Design review of a nanobody against a RelE/ParE family toxin

The target was a bacterial RelE/ParE family toxin from a type II toxin-antitoxin system, with this sequence: MSYSLRIKGSAVKALRRIPKTDRVRLIEAIDRLAAEPAAGGVLKGEFQGLRRLRVGSYRIIYEVDQGELTILVVRIGHRKDVYR

The starting nanobody, numbered sequentially along its chain rather than by an antibody scheme, was: QVQLVESGGGLVQAGGSLRLSCAASGYTSDILSMGWFRQAPGKEREGVAAMGAFGVAKLYADSVKGRFTISRDKGKNTVYLQMDSLKPEDTATYYCAAWTLSGDFSSYDQWGQGTQVTVSS

Predicted complex (target, then binder):
């Protein structure tokens, strides 16, 4: 069973600003979420309902909609900035 | 920018097979996804199959599921559409498309010229 991928426009813009080698790894990690939607850890508090996947110094914040079989990437950023 | 070139279209009898190829060049590291769309005369363009940049995510239109297979060459920026058990209603111009980081953003922002597939009964 394979999930469809969606990426918020703001997350796409963030990817554009990330150096090429890190960007390629992030794109691969996003693709792999279609096969492993639970790979990221569950977030709590203000980010309840979302998951975080770690890729080097970067984080991918995403949600999983099991009913629609959809992964929505909400944020991408450096670990020091992504939670703001 | 990314440039996309399709090949492999042609005339085939119903029940036959074709394999389409789409070669990508340019800033291919900016590709998020590649896919195939089709449009028959007088009809709206429709999605056929899509695949994530690393070949993990795959989606198919219901009308082609089980008959068409999207794939890629590892190490090359070429995506394929294997079309089996072809039907006359599969007749259309097939377009390769890419969703990339490079444009003023939309889902699929780079498109090939199209290749004709004609399925005779």
């Amino acid at each position: 069973m394979s999930y469809s991928l969606r990426i918020k426009g703001s997350a796409v813009k963030a990817l554009r600003r990330i150096p090429k080698t890190d960007r390629v790894r992030l794109i691969e990690a996003i693709d792999r979420l279609a096969a492993e939607p639970a790979a990221g850890g569950v977030l709590k508090g203000e980010f309840q309902g979302l998951r975080r996947l770690r890729v080097g110094s970067y984080r991918i914040i995403y949600e999983v909609d099991q009913g629609e079989l959809t992964i929505l990437v909400v944020r991408i950023g450096h670990r020091k900035d992504v939670y703001r | 920018q990314v440039q996309l070139v399709e090949s492999g279209g042609g005339l085939v009898q119903a029940g036959g097979s074709l394999r389409l190829s789409c070669a990508a060049s340019g800033y291919t590291s900016d590709i998020l996804s590649m896919g195939w769309f089709r449009q028959a005369p007088g009809k709206e363009r429709e999605g056929v199959a899509a695949m994530g940049a690393f070949g993990v995510a795959k989606l198919y239109a219901d009308s082609v599921k089980g008959r068409f297979t999207i794939s890629r060459d590892k190490g090359k920026n070429t995506v394929y559409l294997q079309m089996d058990s072809l039907k006359p209603e599969d007749t259309a111009t097939y377009y390769c498309a890419a969703w990339t980081l490079s444009g003023d953003f939309s889902s699929y922002d780079q498109w090939g010229q199209g290749t004709q597939v004609t399925v005779s009964s």

All structures and binding outcomes here are computed predictions, with no measured affinities behind them.

The first step was V56->P in the binder's CDR2, where valine had lain against target D31 and R32 and made a backbone hydrogen bond to D31. It yielded a far looser predicted binder than the starting design, which remained the baseline. The variant could not be placed reliably on the target. Proline lacks an amide hydrogen and restricts the backbone, so it probably disturbed the loop's bonding to D31.

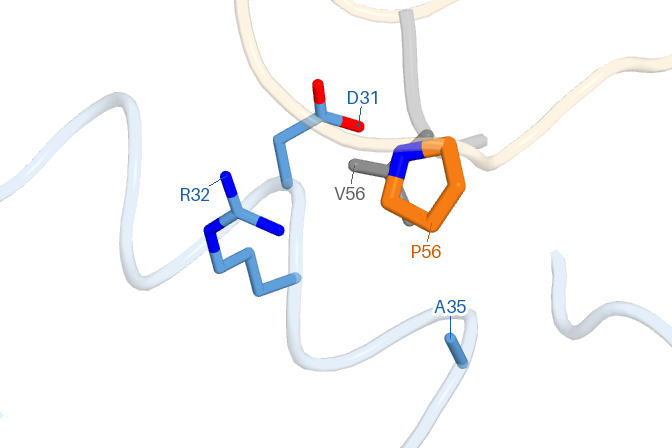
V56->P overlaid on the earlier pose near target D31, R32 and A35, with the old side chain gray, the new one orange and target residues blue. The close-ups each come from a single predicted structure, whose polar contacts are dashed; some don't hold up in repeat predictions, and the text doesn't count them.

The next step paired F54->G in CDR2 with L101->F in CDR3. F54 had rested on target I27, E28 and D31, while L101 touched L15 and R23; their backbones bonded to D31 and R16, respectively. The model expected binding to fall sharply and found no convincing arrangement for the complex. Losing one ring may have uncovered I27, or adding the other may have crowded L15, but the effects could not be separated.

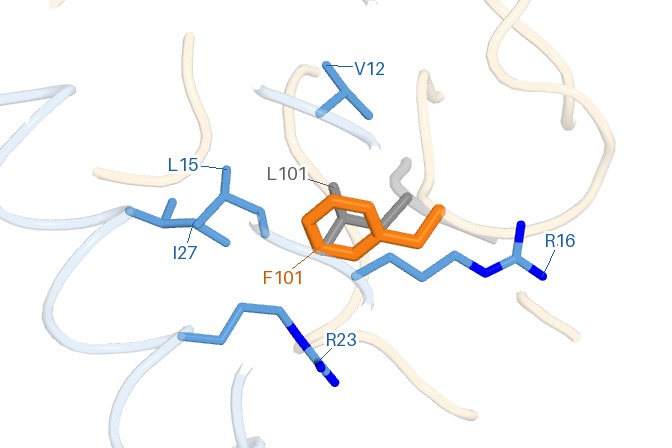
L101->F among target L15, R16 and R23.

G103->F replaced a CDR3 glycine whose backbone had bonded to target R16. Against the baseline, it was predicted to leave a much poorer binder, with no dependable binding position. The rigid, hydrophobic ring may have unsettled this part of the loop.

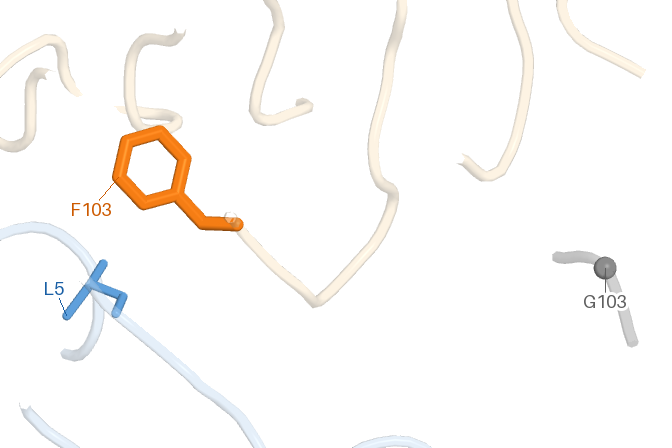
G103->F overlaid on the earlier pose near target L5.

G55->P altered another CDR2 residue with a backbone hydrogen bond to target D31. The modelled interface became far weaker, and the binder's placement was uncertain. As at position 56, proline probably removed a hydrogen-bond donor and imposed the wrong shape on the turn.

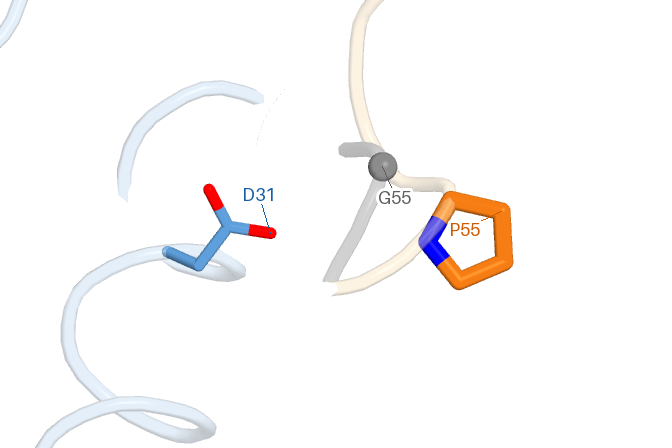
G55->P beside target D31.

F54->L came with F105->K in CDR3. F54 had covered target I27, E28 and D31, whereas F105 only grazed V12. The pair yielded a far looser predicted binder with no trustworthy fit. Leucine may have covered the target helix less fully, or F105 may have been supporting the binder's own loop; neither substitution was tested alone.

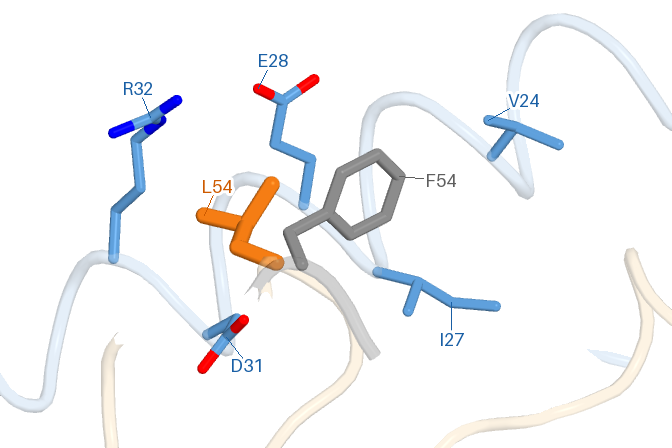
F54->L overlaid on the earlier pose near target I27, E28 and D31.

G55->K and A57->K changed CDR2 together. Both old residues had bonded to target D31 through their backbones, and A57 also touched L5. The model expected binding to fall steeply and could not settle on a complex. Although lysine can pair with aspartate, one or both long chains probably interfered with the backbone's close approach to D31.

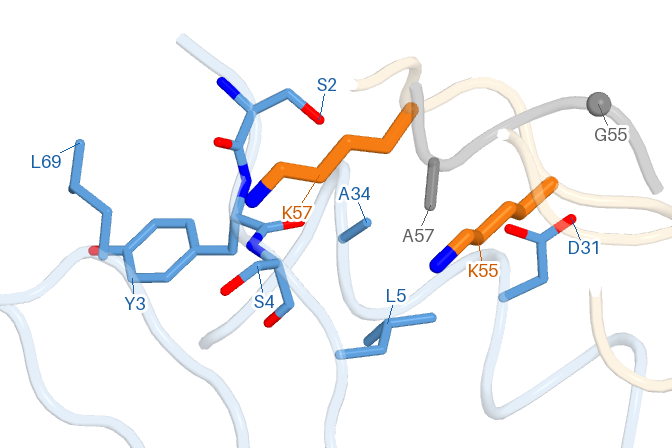
G55->K and A57->K overlaid on the earlier pose near target L5, D31 and A34.

L101->N changed the leucine that had lain against target L15 and R23 and bonded through its backbone to R16. It was predicted to leave a much poorer binder than the baseline, without a reliable position on the target. Asparagine is not far from leucine in size, which suggested that this site needed a nonpolar surface against L15 and the arginine's hydrocarbon stem.

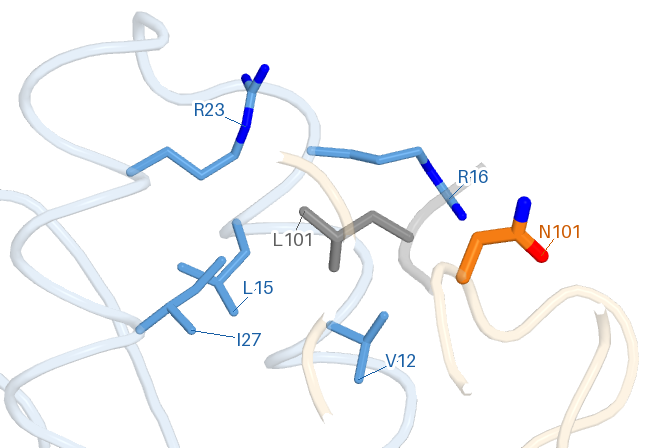
L101->N overlaid on the earlier pose near target L15, R16 and R23.

K58->N replaced a CDR2 lysine that had only brushed target S2. The predicted interface became far weaker, and no credible complex emerged. So faint a contact did not explain the loss, though lysine may have helped support the loop.

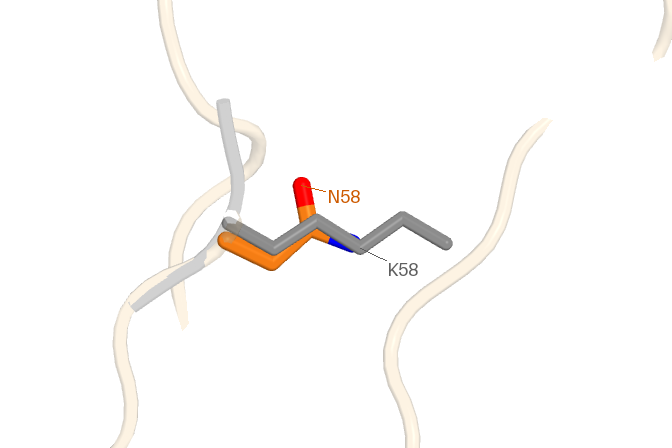
K58->N overlaid on the earlier pose, with no target residue close enough to draw.

D104->V changed a CDR3 aspartate that had no consistent contact with the target. It yielded a tighter predicted binder and became the baseline. Valine made no consistent contact either, but elsewhere binder A57 moved from target L5 to A34, L59 reached Y3, and W99 reached L5. The benefit seemed indirect, perhaps because removing the charge let the binder sit differently.

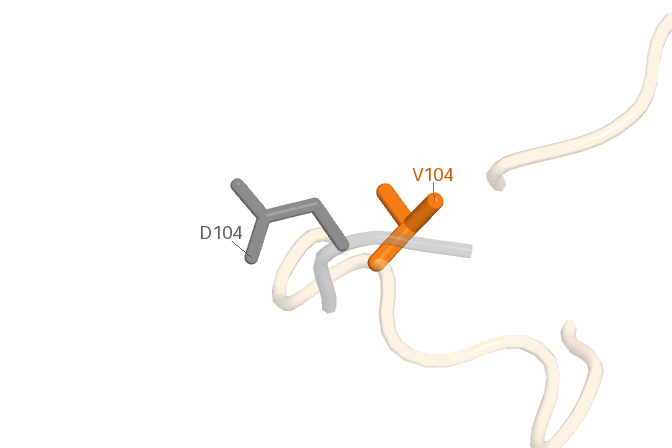
D104->V with the old binder overlaid on the new pose and no target residue close enough to draw.

F54->S was then combined with L101->F. In this baseline F54 had touched target I27 and E28, and L101 had touched L15, R16 and R23, with their backbone bonds to D31 and R16 intact. The model expected a large fall in binding and gave no reliable placement. Serine could hardly replace the ring's nonpolar surface, but the accompanying phenylalanine again left the cause unresolved.

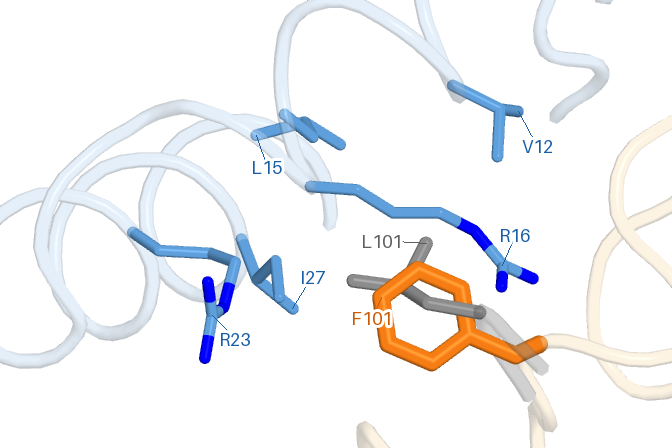
L101->F beside target L15, R16 and R23.

S102->G removed a small CDR3 side chain from a residue that had just skimmed target R16. Binding was predicted to be essentially unchanged, and the baseline was kept. Glycine skimmed R16 too, suggesting that the serine hydroxyl contributed little.

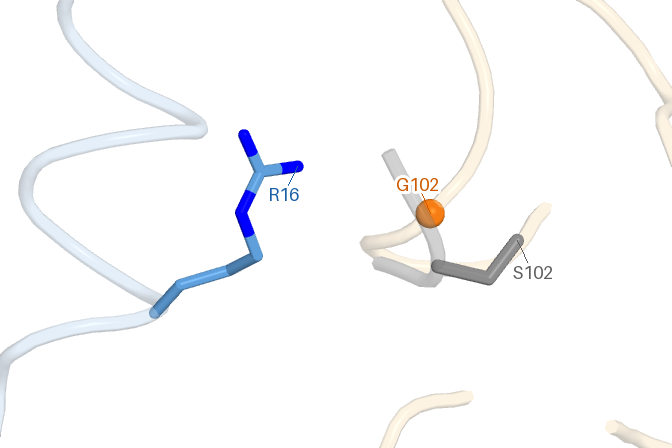
S102->G beside target R16.

V56->I came with S106->N in CDR3. V56 had touched target D31 and R32, while S106 had no lasting contact. The modelled interface became stronger, and both substitutions entered the baseline. I56 kept valine's contacts, including the backbone bond to D31, and N106 lay against target R6 and hydrogen-bonded to the backbone of I7. The salt bridge from binder D30 to target R23 disappeared. Asparagine's reach to the target strand was a plausible source of the gain, though isoleucine's extra bulk could also have helped.

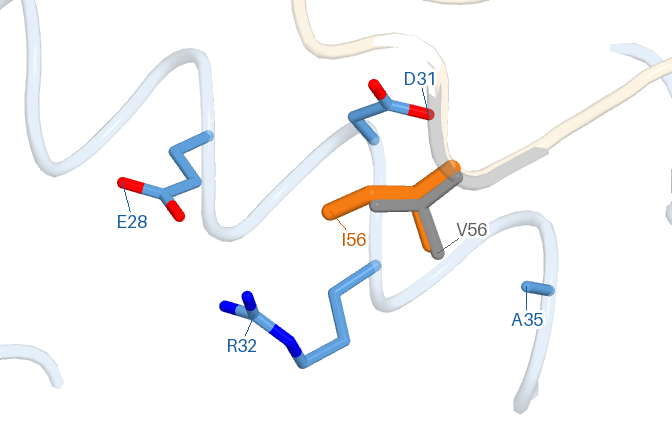
V56->I near target E28, D31, R32 and A35.

A57->N replaced an alanine that had touched target A34 and bonded through its backbone to D31. It yielded a predicted binder about equivalent to the baseline and was not retained. N57 kept that bond, added hydrogen bonds to target S2 and the Y3 backbone, and touched S2, A34 and A35. The new bonds may only have repaid the cost of taking polar groups out of water.

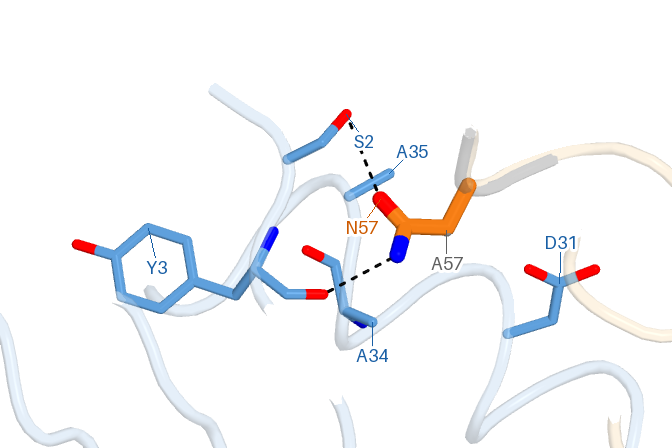
A57->N among target S2, Y3, D31, A34 and A35.

S33->A changed a CDR1 serine with no regular target contact. The model expected binding to hold, and the baseline stayed. Alanine likewise remained out of contact. The bridge from binder D30 to target R23 returned without an evident benefit, suggesting that it was not decisive.

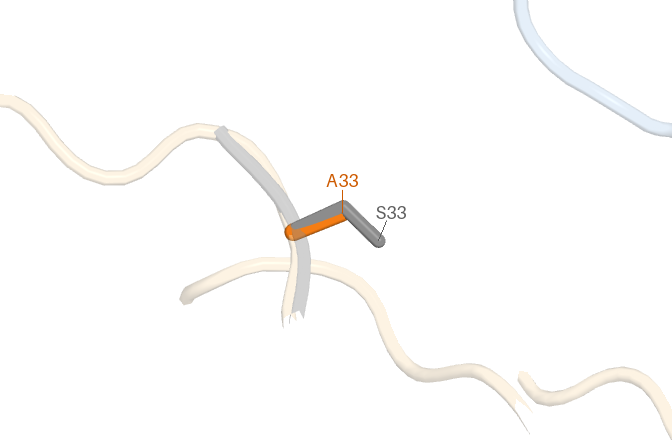
S33->A, with no target residue close enough to draw.

L32->I in CDR1 was paired with L101->D. L32 had rested on target I7 and I27, and L101 on L15 and R23. The pair was predicted to leave a much poorer binder than the baseline, with no well-defined complex. Despite the nearby target arginines, aspartate probably suited the nonpolar site as badly as asparagine had, although the altered branching at position 32 could also have contributed.

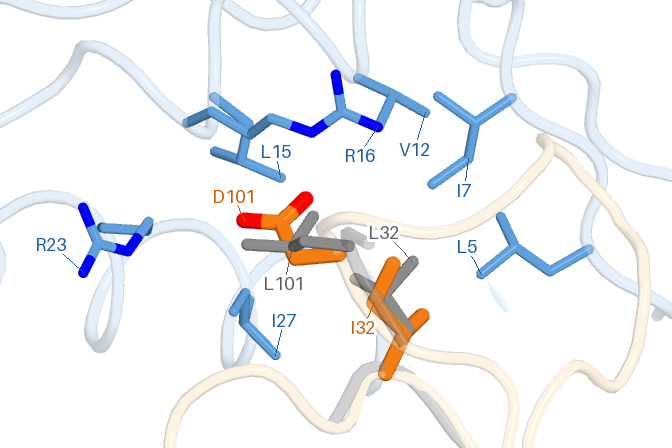
L32->I and L101->D overlaid on the earlier pose near target I7, L15, R23 and I27.

L101->I replaced the same leucine, with its contacts to target L15 and R23 and its backbone bond to R16. The predicted interface became neither stronger nor weaker, so leucine was kept. I101 preserved the bond and lay against R16 and R23 rather than L15, and binder D30 again paired with R23. An aliphatic side chain of this size appeared to matter more than its exact shape.

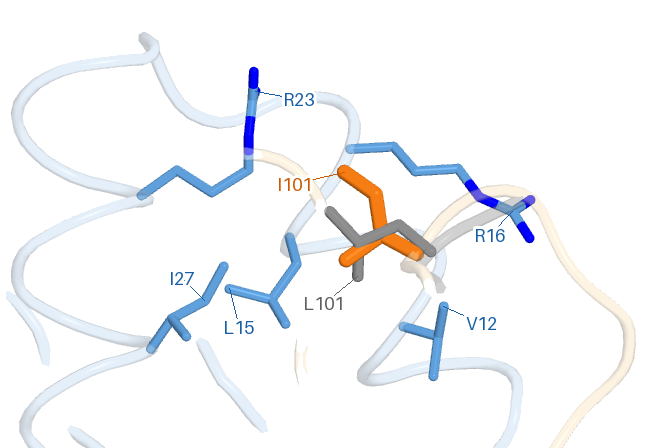
L101->I near target L15, R16 and R23.

I56->K came with N106->Y. I56 had touched target D31 and R32, and N106 had touched R6 and bonded to the I7 backbone. Together they yielded a far looser predicted binder. Those contacts nevertheless survived, Y106 also reached target L5, and the bridge from binder D30 to R23 reappeared. However, K56 put a positive charge close to target R32. Repulsion was the likeliest explanation, though a cost from tyrosine could not be excluded.

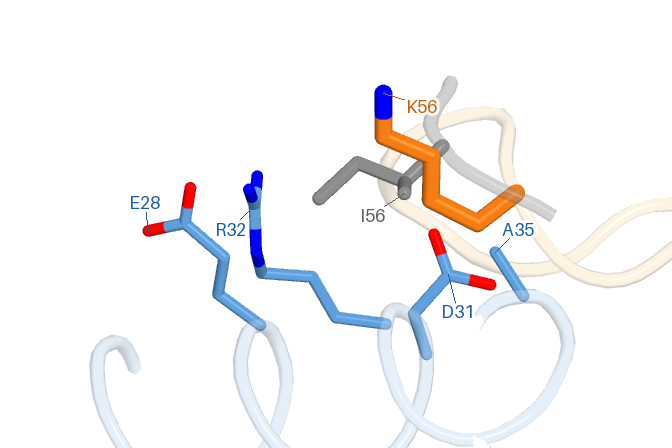
I56->K near target E28, D31 and R32.

G103->K replaced a glycine that by now only grazed target R16. The model expected binding to rise, and this variant became the baseline. K103 itself made only glancing contact with target V12 and R16, but binder L101 gained contact with R16, V104 reached V12, and D30 regained its bridge to R23. Lysine may have favored a better-seated CDR3. Phenylalanine had fared badly here on an earlier baseline, so the flexible, polar chain may have mattered more than added bulk.

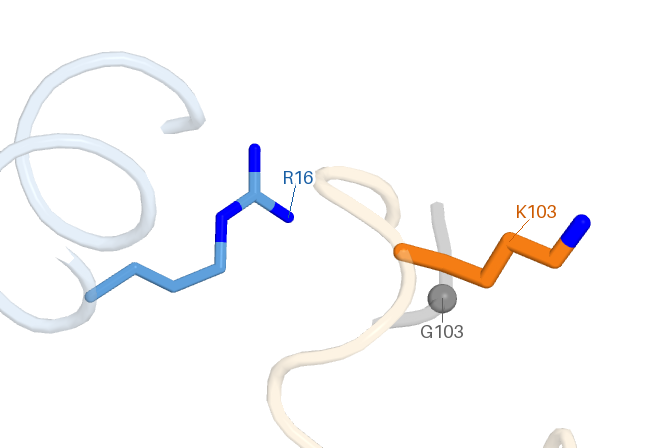
G103->K beside target R16.

K58->G removed the side chain of a residue whose backbone had by then bonded to target S2. It was predicted to leave a much poorer binder than the baseline. G58 merely brushed S2, and although binder F54 gained contact with D31, A57 lost its bond to D31 and its contacts with A34 and A35. Together with the asparagine result, this suggested that lysine helped hold CDR2 in its binding shape.

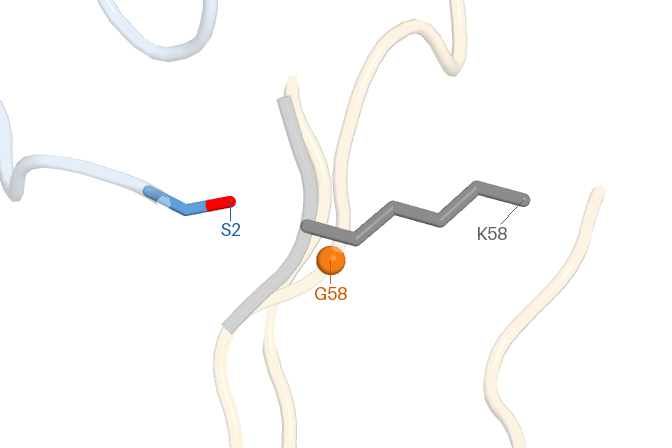
K58->G beside target S2.

The best design carried V56->I, G103->K, D104->V and S106->N. It had a confidently modelled interface and was predicted to bind far better than the start. Its sequence was: QVQLVESGGGLVQAGGSLRLSCAASGYTSDILSMGWFRQAPGKEREGVAAMGAFGIAKLYADSVKGRFTISRDKGKNTVYLQMDSLKPEDTATYYCAAWTLSKVFNSYDQWGQGTQVTVSS

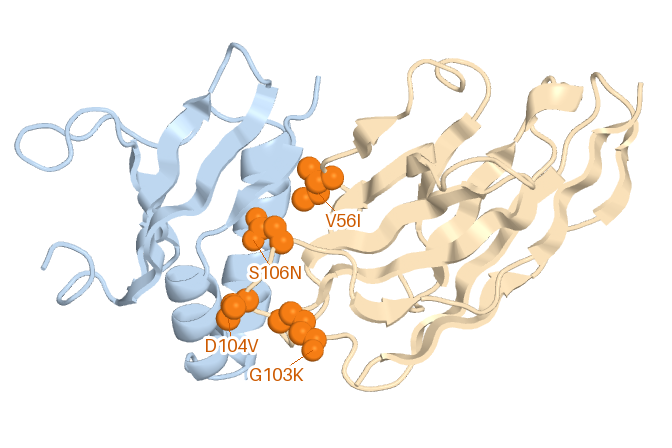
The whole final complex, with the target pale blue, the binder pale orange and the side chains that differ from the start as orange spheres.

The predictions favored a CDR2 whose backbone, from positions 54 to 57, could hydrogen-bond to target D31. Around it, the best design placed F54 on target V24, I27 and E28, a branched nonpolar residue at 56 against D31 and R32, and alanine at 57 against A34 and A35, where asparagine was also tolerated. Lysine was preferred at 58, whose backbone bonded to target S2. Binder L32 on I27, L59 on S2 to S4, and W99 on L5 and I7 supplied further nonpolar contact, though their individual importance was not established.

In CDR3, the predictions favored leucine or isoleucine at 101 beside target R16 and R23, lysine at 103, and valine rather than aspartate at 104, which ended up against target G9, V12 and K13. Asparagine at 106 reached the target's I7 backbone, although it was adopted only alongside I56.

The clearest things to avoid were proline at 55 or 56, asparagine or glycine at 58, asparagine at 101 and phenylalanine at 103. Paired substitutions also argued, less firmly, against shrinking F54, putting aspartate or phenylalanine at 101, adding lysines at 55 and 57, or placing a positive charge at 56 next to target R32.